A phenylalanine set among acids is the most distinctive residue of this site: it lies on a helix, with aspartates just before it and a glutamate just after. The target is a putative phage-associated protein from Planctomycetota, and the binder is a 71-residue minibinder. Everything said here about structure and binding is computed; none of it has been measured.

Target sequence: MRFRFDFEKTVQAAAVLLHHDEKRMSRLRLLKLLYIADRELLIESARTITGDHAYAMKNGPVLTQIYDLIKGEGSRAGEWDDFIHSDGYRVELKQEPGRSQLSKQEVEKLIQVAERFRNWDDFEISEYTHGFAEWKNNFHGDETMRIPWDEVLRAENKGELIAIAEKNSETSRYLDDLFGP

Starting binder sequence: MSEAIEEFLQMAFEFLKNILFDLQMDVFRKKGKGGHPLVRGLRIILNRFEEQFEELLKEFRRERRERRRRR

Predicted complex (target, then binder):
Amino acid sequence: MRFRFDFEKTVQAAAVLLHHDEKRMSRLRLLKLLYIADRELLIESARTITGDHAYAMKNGPVLTQIYDLIKGEGSRAGEWDDFIHSDGYRVELKQEPGRSQLSKQEVEKLIQVAERFRNWDDFEISEYTHGFAEWKNNFHGDETMRIPWDEVLRAENKGELIAIAEKNSETSRYLDDLFGP
Amino acid sequence: MSEAIEEFLQMAFEFLKNILFDLQMDVFRKKGKGGHPLVRGLRIILNRFEEQFEELLKEFRRERRERRRRR
């Protein structure tokens, strides 16, 4: 199950989260909140917001294409930096991307996640994500393993959504092949 | 323990956690499975150090959560 990375939605989703934290937070925190939002939307609607890939790391699951953008890597990293600038280990919202690519459900999910963890520090959020079965099953000390999105659905007793989520991911890749560069 | 000392320890540990996050990601992205043995050895040592600090800070986090729930 491989969703297509959606740069526009991801920039807008990150901006929603940043607005709830005075337009700045650590990159660790941003990545964790985005993972939680993707995870929760997946178990509710069989799709993620960002379309990214997650890996099991010591501090919990990490969305790696977003991490690459934050580090200035990838073809659109310059465009990312124009909106969301890195300052040491923190990121800051510098330019408003709007919300036009996000559905109402996606915006509501992001706000719910931002509000739920508003008073949590980075350690508390990392420890929360250590409770996820998909992280526990794929974290092996020094080894970093990909977290399959279907493991999330199984862990949350949403096995019936796996076929729908697979079809959603395939449709995304098919449309990209038709309209991509 | 004073509030200022607790805040300093929290900031220091947050900084350490972010450095170790970057180190973990850098090894992952550059060499796949773990990179040079000396870099892996250094990560093991730093993770052990982080674990000792985390033990200390767990009591602070526990006390802060207790106070939040009382309010």
């Amino acid at each position: 199950m491989r969703f297509r990375f959606d740069f526009e939605k991801t920039v807008q989703a990150a901006a929603v989260l940043l607005h709830h934290d005075e337009k700045r937070m650590s990159r660790l925190r941003l990545l964790k909140l985005l993972y939680i939002a993707d995870r929760e939307l997946l178990i509710e609607s069989a799709r993620t917001i960002t379309g990214d890939h997650a890996y099991a790391m010591k501090n919990g699951p990490v969305l790696t294409q977003i991490y690459d953008l934050i580090k200035g890597e990838g073809s659109r990293a310059g465009e990312w930096d124009d909106f969301i600038h890195s300052d040491g280990y923190r990121v800051e919202l510098k330019q408003e991307p709007g919300r036009s690519q996000l559905s109402k459900q996606e915006v509501e999910k992001l706000i719910q996640v931002a509000e739920r963890f508003r008073n949590w520090d980075d350690f508390e959020i990392s420890e929360y994500t250590h409770g996820f079965a998909e992280w526990k099953n794929n974290f092996h000390g020094d080894e970093t393993m990909r977290i399959p999105w279907d493991e999330v659905l199984r862990a949350e007793n949403k096995g019936e959504l796996i076929a729908i989520a697979e079809k959603n991911s395939e449709t995304s890749r098919y449309l990209d092949d038709l309209f991509g560069p | 323990m004073s509030e200022a000392i607790e805040e300093f320890l929290q900031m220091a540990f947050e900084f350490l956690k972010n450095i170790l996050f970057d180190l973990q990601m850098d090894v992952f992205r550059k060499k796949g499975k773990g990179g040079h043995p000396l870099v892996r050895g250094l990560r093991i040592i730093l993770n052990r150090f982080e674990e000792q600090f985390e033990e200390l800070l767990k009591e602070f986090r526990r006390e802060r959560r207790e106070r939040r729930r009382r309010r």

The phenylalanine is the target's Phe123, between Asp122 and Glu124, with Asp121 and Glu127 close by. Elsewhere the site offers a nonpolar patch (Leu28, Leu31, Met57, Val62, Tyr67) and scattered basic residues (Arg27, Lys58, Arg90). The starting binder has no reliable predicted placement on this surface, so its contacts are unknown. Each step below changes the best design so far, called the template.

## Step 1: p.Phe28Thr / p.Glu54Lys

The first change sits in the binder's helix 1, the second in helix 3. No contacts can be assigned to the old Phe28 or Glu54.

In the p.Phe28Thr/p.Glu54Lys variant, the bond with the target is predicted to be weaker than in the template, which stays as it is. The variant gains no reliable placement either. Threonine is much smaller and more polar than phenylalanine, which may contribute, but the two changes are not separated here.

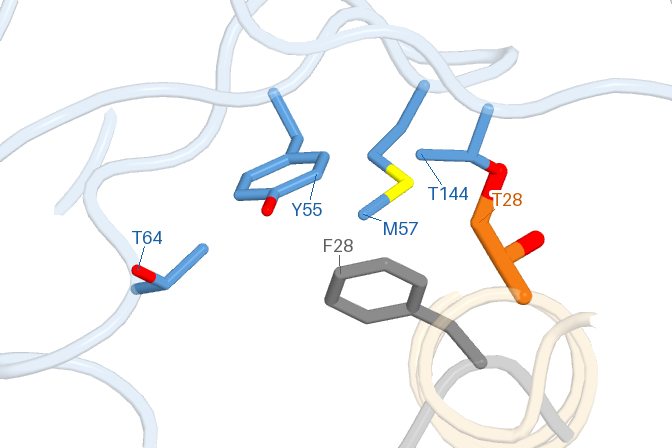
Binder p.Phe28Thr near the target's Tyr55, Met57, Thr64 and Thr144, with the old side chain gray, the new one orange and target residues blue. These views use one predicted model apiece and draw its polar contacts as dashes; some don't hold up in repeat predictions, and the text doesn't count them.

## Step 2: p.Asn18Met / p.Phe21Leu

Both changes fall in helix 1, one turn apart. The contacts of the old Asn18 and Phe21 remain undefined.

Scored against the target, variant p.Asn18Met/p.Phe21Leu shows about no change in predicted affinity. The template is kept. No contacts can be read for the new side chains; leucine does at least keep position 21 nonpolar.

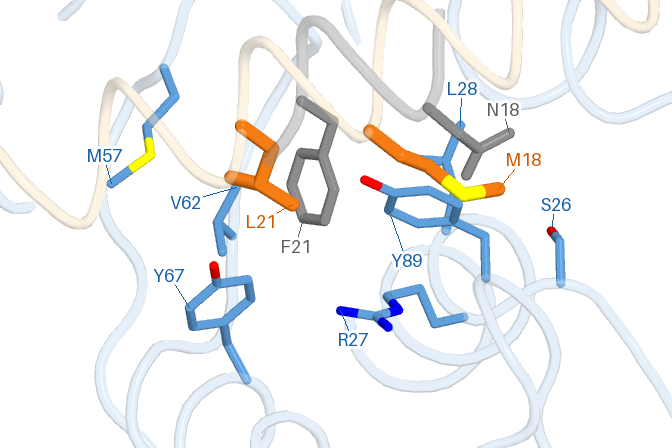
Binder p.Asn18Met and p.Phe21Leu near the target's Leu28, Met57, Tyr67 and Tyr89.

## Step 3: p.Phe21Tyr

Position 21 changes again, this time alone. Tyrosine keeps the aromatic ring and adds a hydroxyl. The old Phe21 still has no assigned contacts.

Relative to the template, p.Phe21Tyr is predicted to make the interaction with the target weaker, and it is not carried forward. With no dependable placement, the contacts do not explain the result. A plausible reason is that the added polar group is unwelcome in nonpolar surroundings.

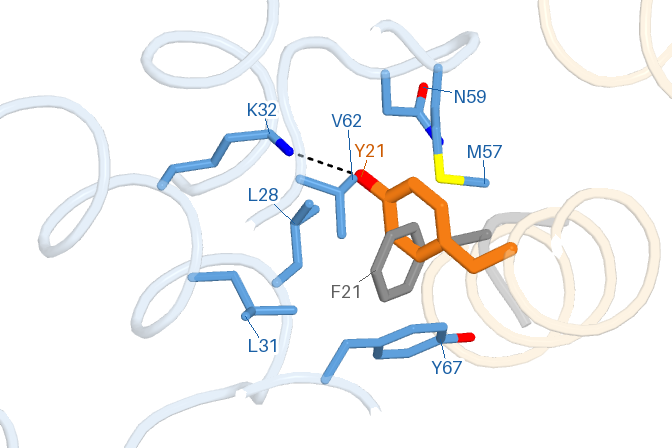
Binder p.Phe21Tyr near the target's Leu28, Leu31, Val62 and Tyr67.

## Step 4: p.Met25Lys

Met25 lies one helical turn after Phe21. Its contacts are also unknown, and the change replaces a flexible nonpolar side chain with a charged one.

If p.Met25Lys is engineered into this binder, the target is expected to find it a looser partner. The template stands. Again no contacts are defined; the likely cost is a positive charge where a nonpolar side chain was.

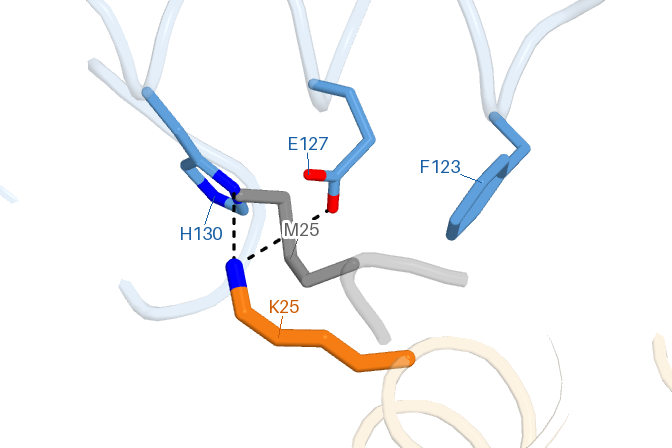
Binder p.Met25Lys near the target's Phe123, Glu127 and His130, with the old binder laid onto the new pose.

## Step 5: p.Lys17Pro / p.Glu54Lys

Lys17 is in helix 1, and Glu54 in helix 3 is changed to lysine for a second time. Neither old residue has a known contact.

Swap in p.Lys17Pro/p.Glu54Lys and the binder ends up, by prediction, a stronger binder. Both changes are carried forward in the new template. A reliable placement now appears: Pro17 rests against the target's Asp122 and Phe123, while Lys54 only comes near Glu127. Lysine's charge suits this acidic side of the target, but this step alone cannot divide the credit.

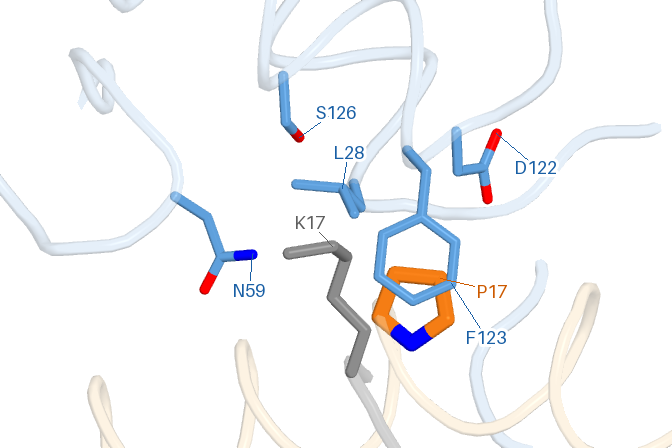
Binder p.Lys17Pro near the target's Leu28, Asn59, Asp122 and Phe123.

## Step 6: p.Pro17Lys

This change restores the original lysine at position 17 and leaves Lys54 in place. In the template, Pro17 touches the target's Asp122 and Phe123.

In the p.Pro17Lys variant, the bond with the target is predicted to be about as strong as in the template, which is retained. Lys17 lies against the target's Leu28 and Asn59 instead. The binder's Phe13 shifts from Asp121 to Phe123, and Asn18 trades a hydrogen bond with Asp122 for one with Arg27. Since the proline can be removed at little cost, the previous gain probably owes more to Lys54.

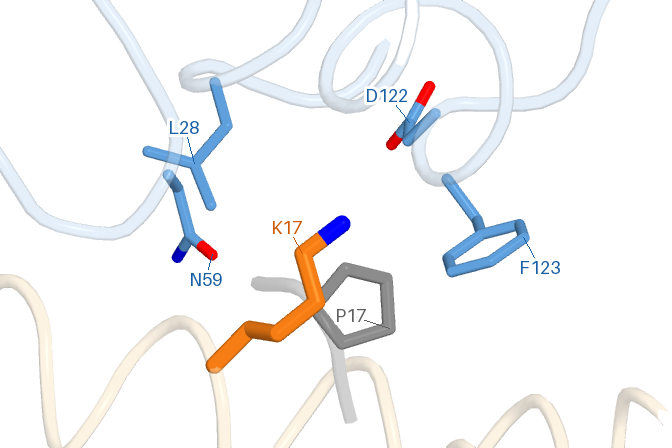
Binder p.Pro17Lys near the target's Leu28, Asn59, Asp122 and Phe123.

## Step 7: p.Phe15Glu / p.Phe28Met

Both positions are in helix 1. Phe15 makes only slight contact with the target's Tyr89, whereas Phe28 lies against Tyr55, Met57, Thr64 and Thr144.

Scored against the target, variant p.Phe15Glu/p.Phe28Met shows a predicted loss in affinity. The template is unchanged. The reliable placement disappears, so no new contacts can be listed. Glutamate puts a charge where an aromatic side chain was, a likely part of the cost, though the methionine could also contribute.

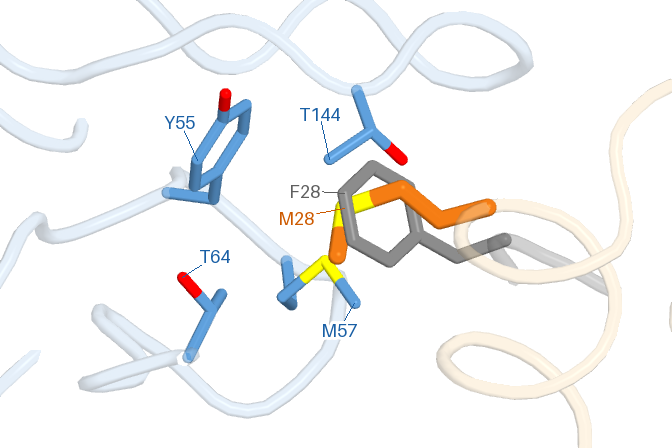
Binder p.Phe28Met near the target's Tyr55, Met57, Thr64 and Thr144.

## Step 8: p.Asn18His / p.Phe28Met

Methionine at position 28 now comes with a change at Asn18, which hydrogen-bonds to the target's Ser26 and Asp122 and lies against Leu28 and Tyr89.

Relative to the template, p.Asn18His/p.Phe28Met is predicted to make the interaction with the target weaker, and neither change is kept. His18 still touches Leu28 and Tyr89 but loses both hydrogen bonds. Met28 keeps Tyr55 and Thr144 but loses Met57 and Thr64. The lost polar contacts may matter, though the changes remain tied together.

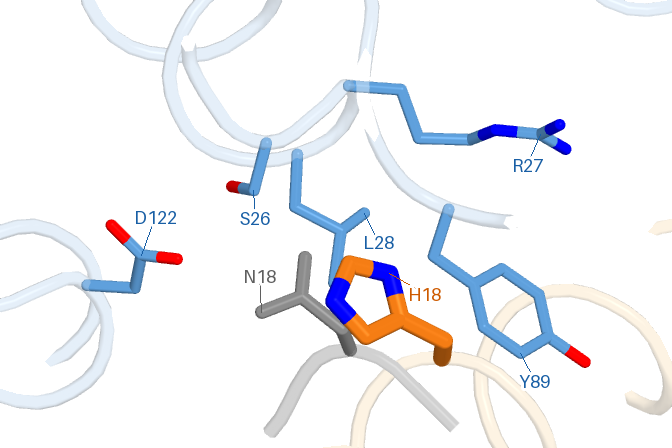
Binder p.Asn18His near the target's Ser26, Leu28, Tyr89 and Asp122.

## Step 9: p.Ala12Asp

Ala12, near the start of helix 1, only grazes the target's Phe123. The change adds a negative charge.

If p.Ala12Asp is engineered into this binder, the target is expected to find it a looser partner. The template remains in place. No dependable contacts survive. Repulsion from the acids around Phe123 is a reasonable explanation.

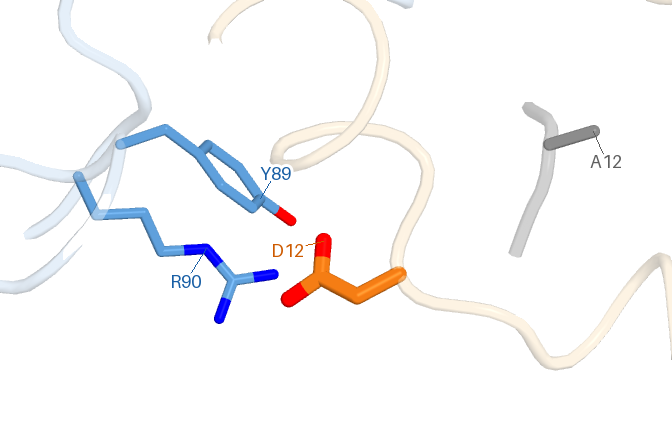
Binder p.Ala12Asp near the target's Tyr89 and Arg90, with the variant laid onto the earlier design's pose.

## Step 10: p.Leu20Thr / p.Asp22Lys

Leu20 has no steady contact with the target. Asp22, also in helix 1, forms a salt bridge with the target's Arg27.

Swap in p.Leu20Thr/p.Asp22Lys and the binder ends up, by prediction, a weaker binder. The template is not replaced. Thr20 comes only near Asn59, and Lys22 only near Tyr67. The binder's Glu50 gains a salt bridge with the target's Lys58, but this does not rescue the variant. Placing lysine near Arg27 swaps attraction for repulsion, a probable cause, though Leu20 changed too.

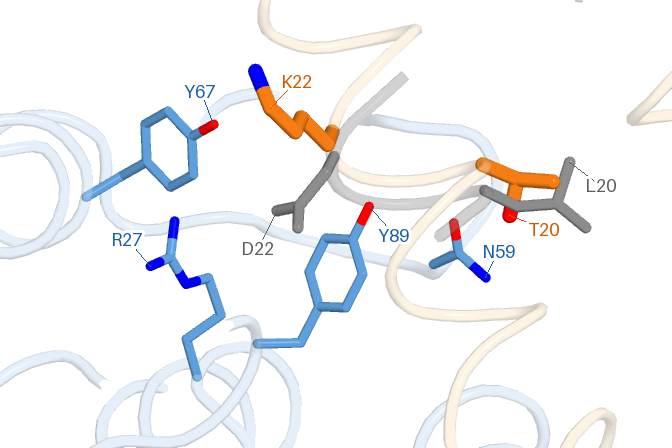
Binder p.Leu20Thr and p.Asp22Lys near the target's Arg27, Asn59, Tyr67 and Tyr89.

## Step 11: p.Pro17Leu / p.Phe28Met

Pro17 touches the target's Asp122 and Phe123; Phe28 covers Tyr55, Met57, Thr64 and Thr144. Both are replaced by other nonpolar residues.

In the p.Pro17Leu/p.Phe28Met variant, the bond with the target is predicted to be about as strong as in the template, which is kept. Leu17 lies against Leu28 and Asn59, and Met28 holds on to Tyr55 and Thr144. Retaining nonpolar character at both positions may be enough, although one change could offset the other.

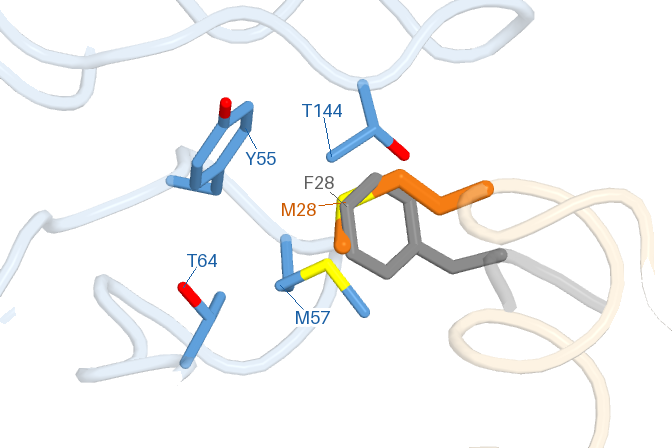
Binder p.Phe28Met near the target's Tyr55, Met57, Thr64 and Thr144.

## Step 12: p.Met25Trp

Met25 now has defined neighbors: the target's Met57, Val62 and Tyr67. Tryptophan is larger but still mostly nonpolar.

Scored against the target, variant p.Met25Trp shows about no change in predicted affinity, and the template stays. Trp25 keeps those contacts and adds Thr64, Asp68 and Lys71. Elsewhere, the binder's Glu14 loses its salt bridge with Arg90, and Phe28 loses Met57. These losses may offset the wider coverage.

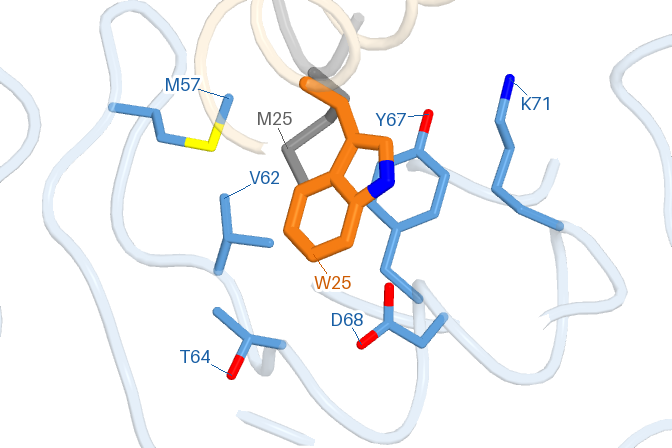
Binder p.Met25Trp near the target's Met57, Val62, Tyr67 and Lys71.

## Step 13: p.Phe15Gln / p.Gln24Leu

Phe15 lightly meets the target's Tyr89. Gln24 lies against Met57 and Lys58, and its side chain hydrogen-bonds to the backbone of Lys58.

Relative to the template, p.Phe15Gln/p.Gln24Leu is predicted to make the interaction with the target much weaker. The template is untouched. No reliable placement remains. Leucine cannot replace glutamine's side-chain hydrogen bond, and glutamine is a polar substitute for phenylalanine; which change costs more is unresolved.

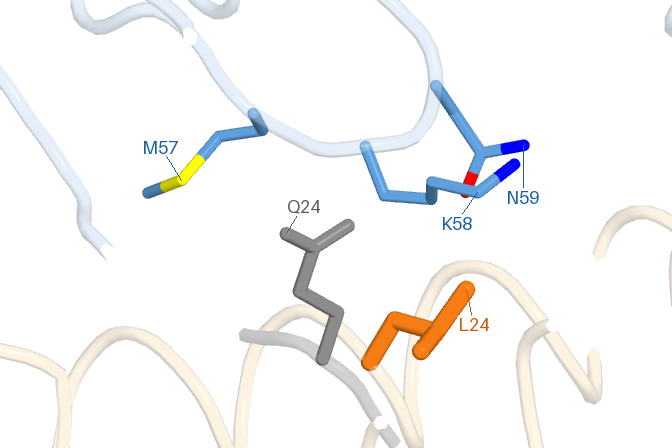
Binder p.Gln24Leu near the target's Met57, Lys58 and Asn59.

## Step 14: p.Phe21Pro

Phe21 is now seen to fill the nonpolar patch formed by the target's Leu28, Leu31, Val62 and Tyr67. The change puts proline in the middle of helix 1.

If p.Phe21Pro is engineered into this binder, the target is expected to find it a looser partner. The template holds. The defined contacts vanish, probably because proline is smaller and fits poorly within a helix.

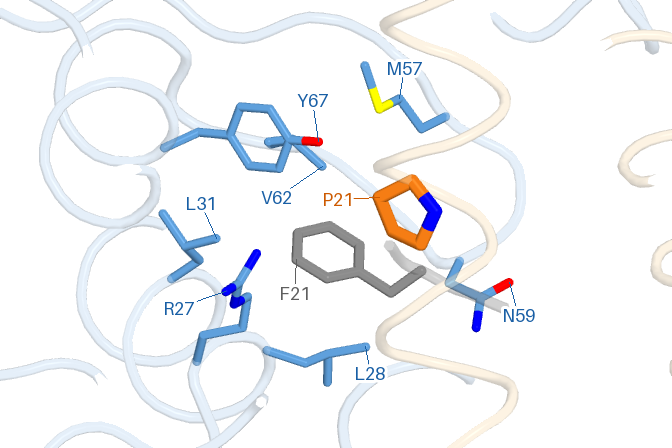
Binder p.Phe21Pro near the target's Leu28, Leu31, Val62 and Tyr67.

## Step 15: p.Phe53Asn

Phe53 sits in the loop before helix 3 and has no steady contact with the target. The change replaces a large nonpolar side chain with a small polar one.

Swap in p.Phe53Asn and the binder ends up, by prediction, a far stronger binder. It becomes the new template. Asn53 makes no steady contact either, but the pose shifts: the binder's Phe13 gains a backbone-to-backbone hydrogen bond with Phe123 and lies against its side chain. Glu14 gives up its salt bridge with Arg90. The contacts do not fully explain so large a gain; a polar residue may simply suit an exposed loop better.

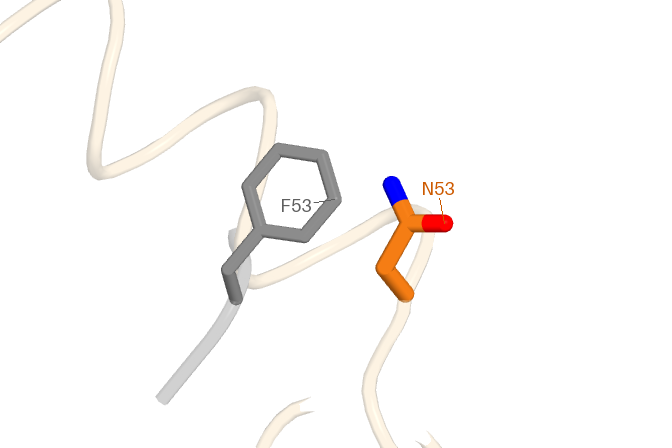
Binder p.Phe53Asn, with the old binder laid onto the new pose and no target residue close enough to be drawn.

## The final design

The best design overall is the product of step 15. It carries p.Lys17Pro, p.Phe53Asn and p.Glu54Lys, and is predicted to bind far better than the starting binder.

Final binder sequence: MSEAIEEFLQMAFEFLPNILFDLQMDVFRKKGKGGHPLVRGLRIILNRFEEQNKELLKEFRRERRERRRRR

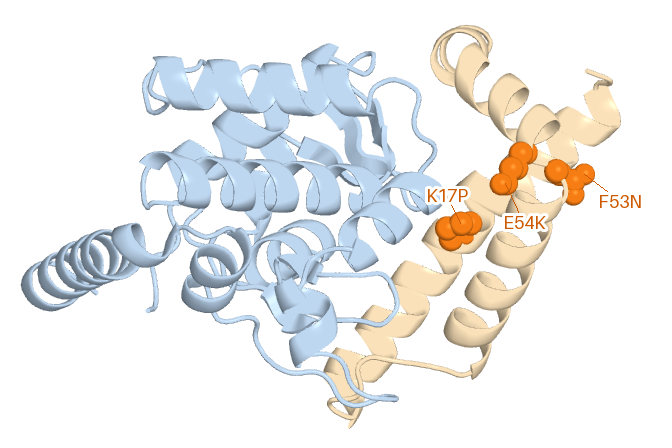
The whole final complex, with the target pale blue, the binder pale orange and the side chains that differ from the start shown as orange spheres.

## What this target wants from a binder

The predictions favor a helix 1 with a nonpolar face. Position 21 needs a nonpolar side chain: phenylalanine fits the patch around the target's Leu28 and Tyr67, leucine is tolerated alongside another change, and tyrosine and proline are disfavored. Position 25 accepts methionine or tryptophan but not lysine. Position 28 favors phenylalanine; methionine may serve, while threonine looks poor, though it was tried only in combination. Position 15 appears to want an aromatic residue facing Tyr89, again judged only from paired changes.

Polar contacts matter along the same helix. Asp22 pairs with the target's Arg27, and Asn18 hydrogen-bonds to Ser26 and Asp122; the evidence for keeping each comes from paired changes. Position 17 is permissive.

Near Phe123 and its acids, the predictions favor a small residue at position 12 and lysine at 54, and speak against adding negative charge. Arginines 43, 61, 64, 68 and 69 of the binder also form salt bridges with target acids in the final model, though no step tests them. Finally, position 53 shows that a residue outside the interface can matter greatly: asparagine is strongly favored there over phenylalanine.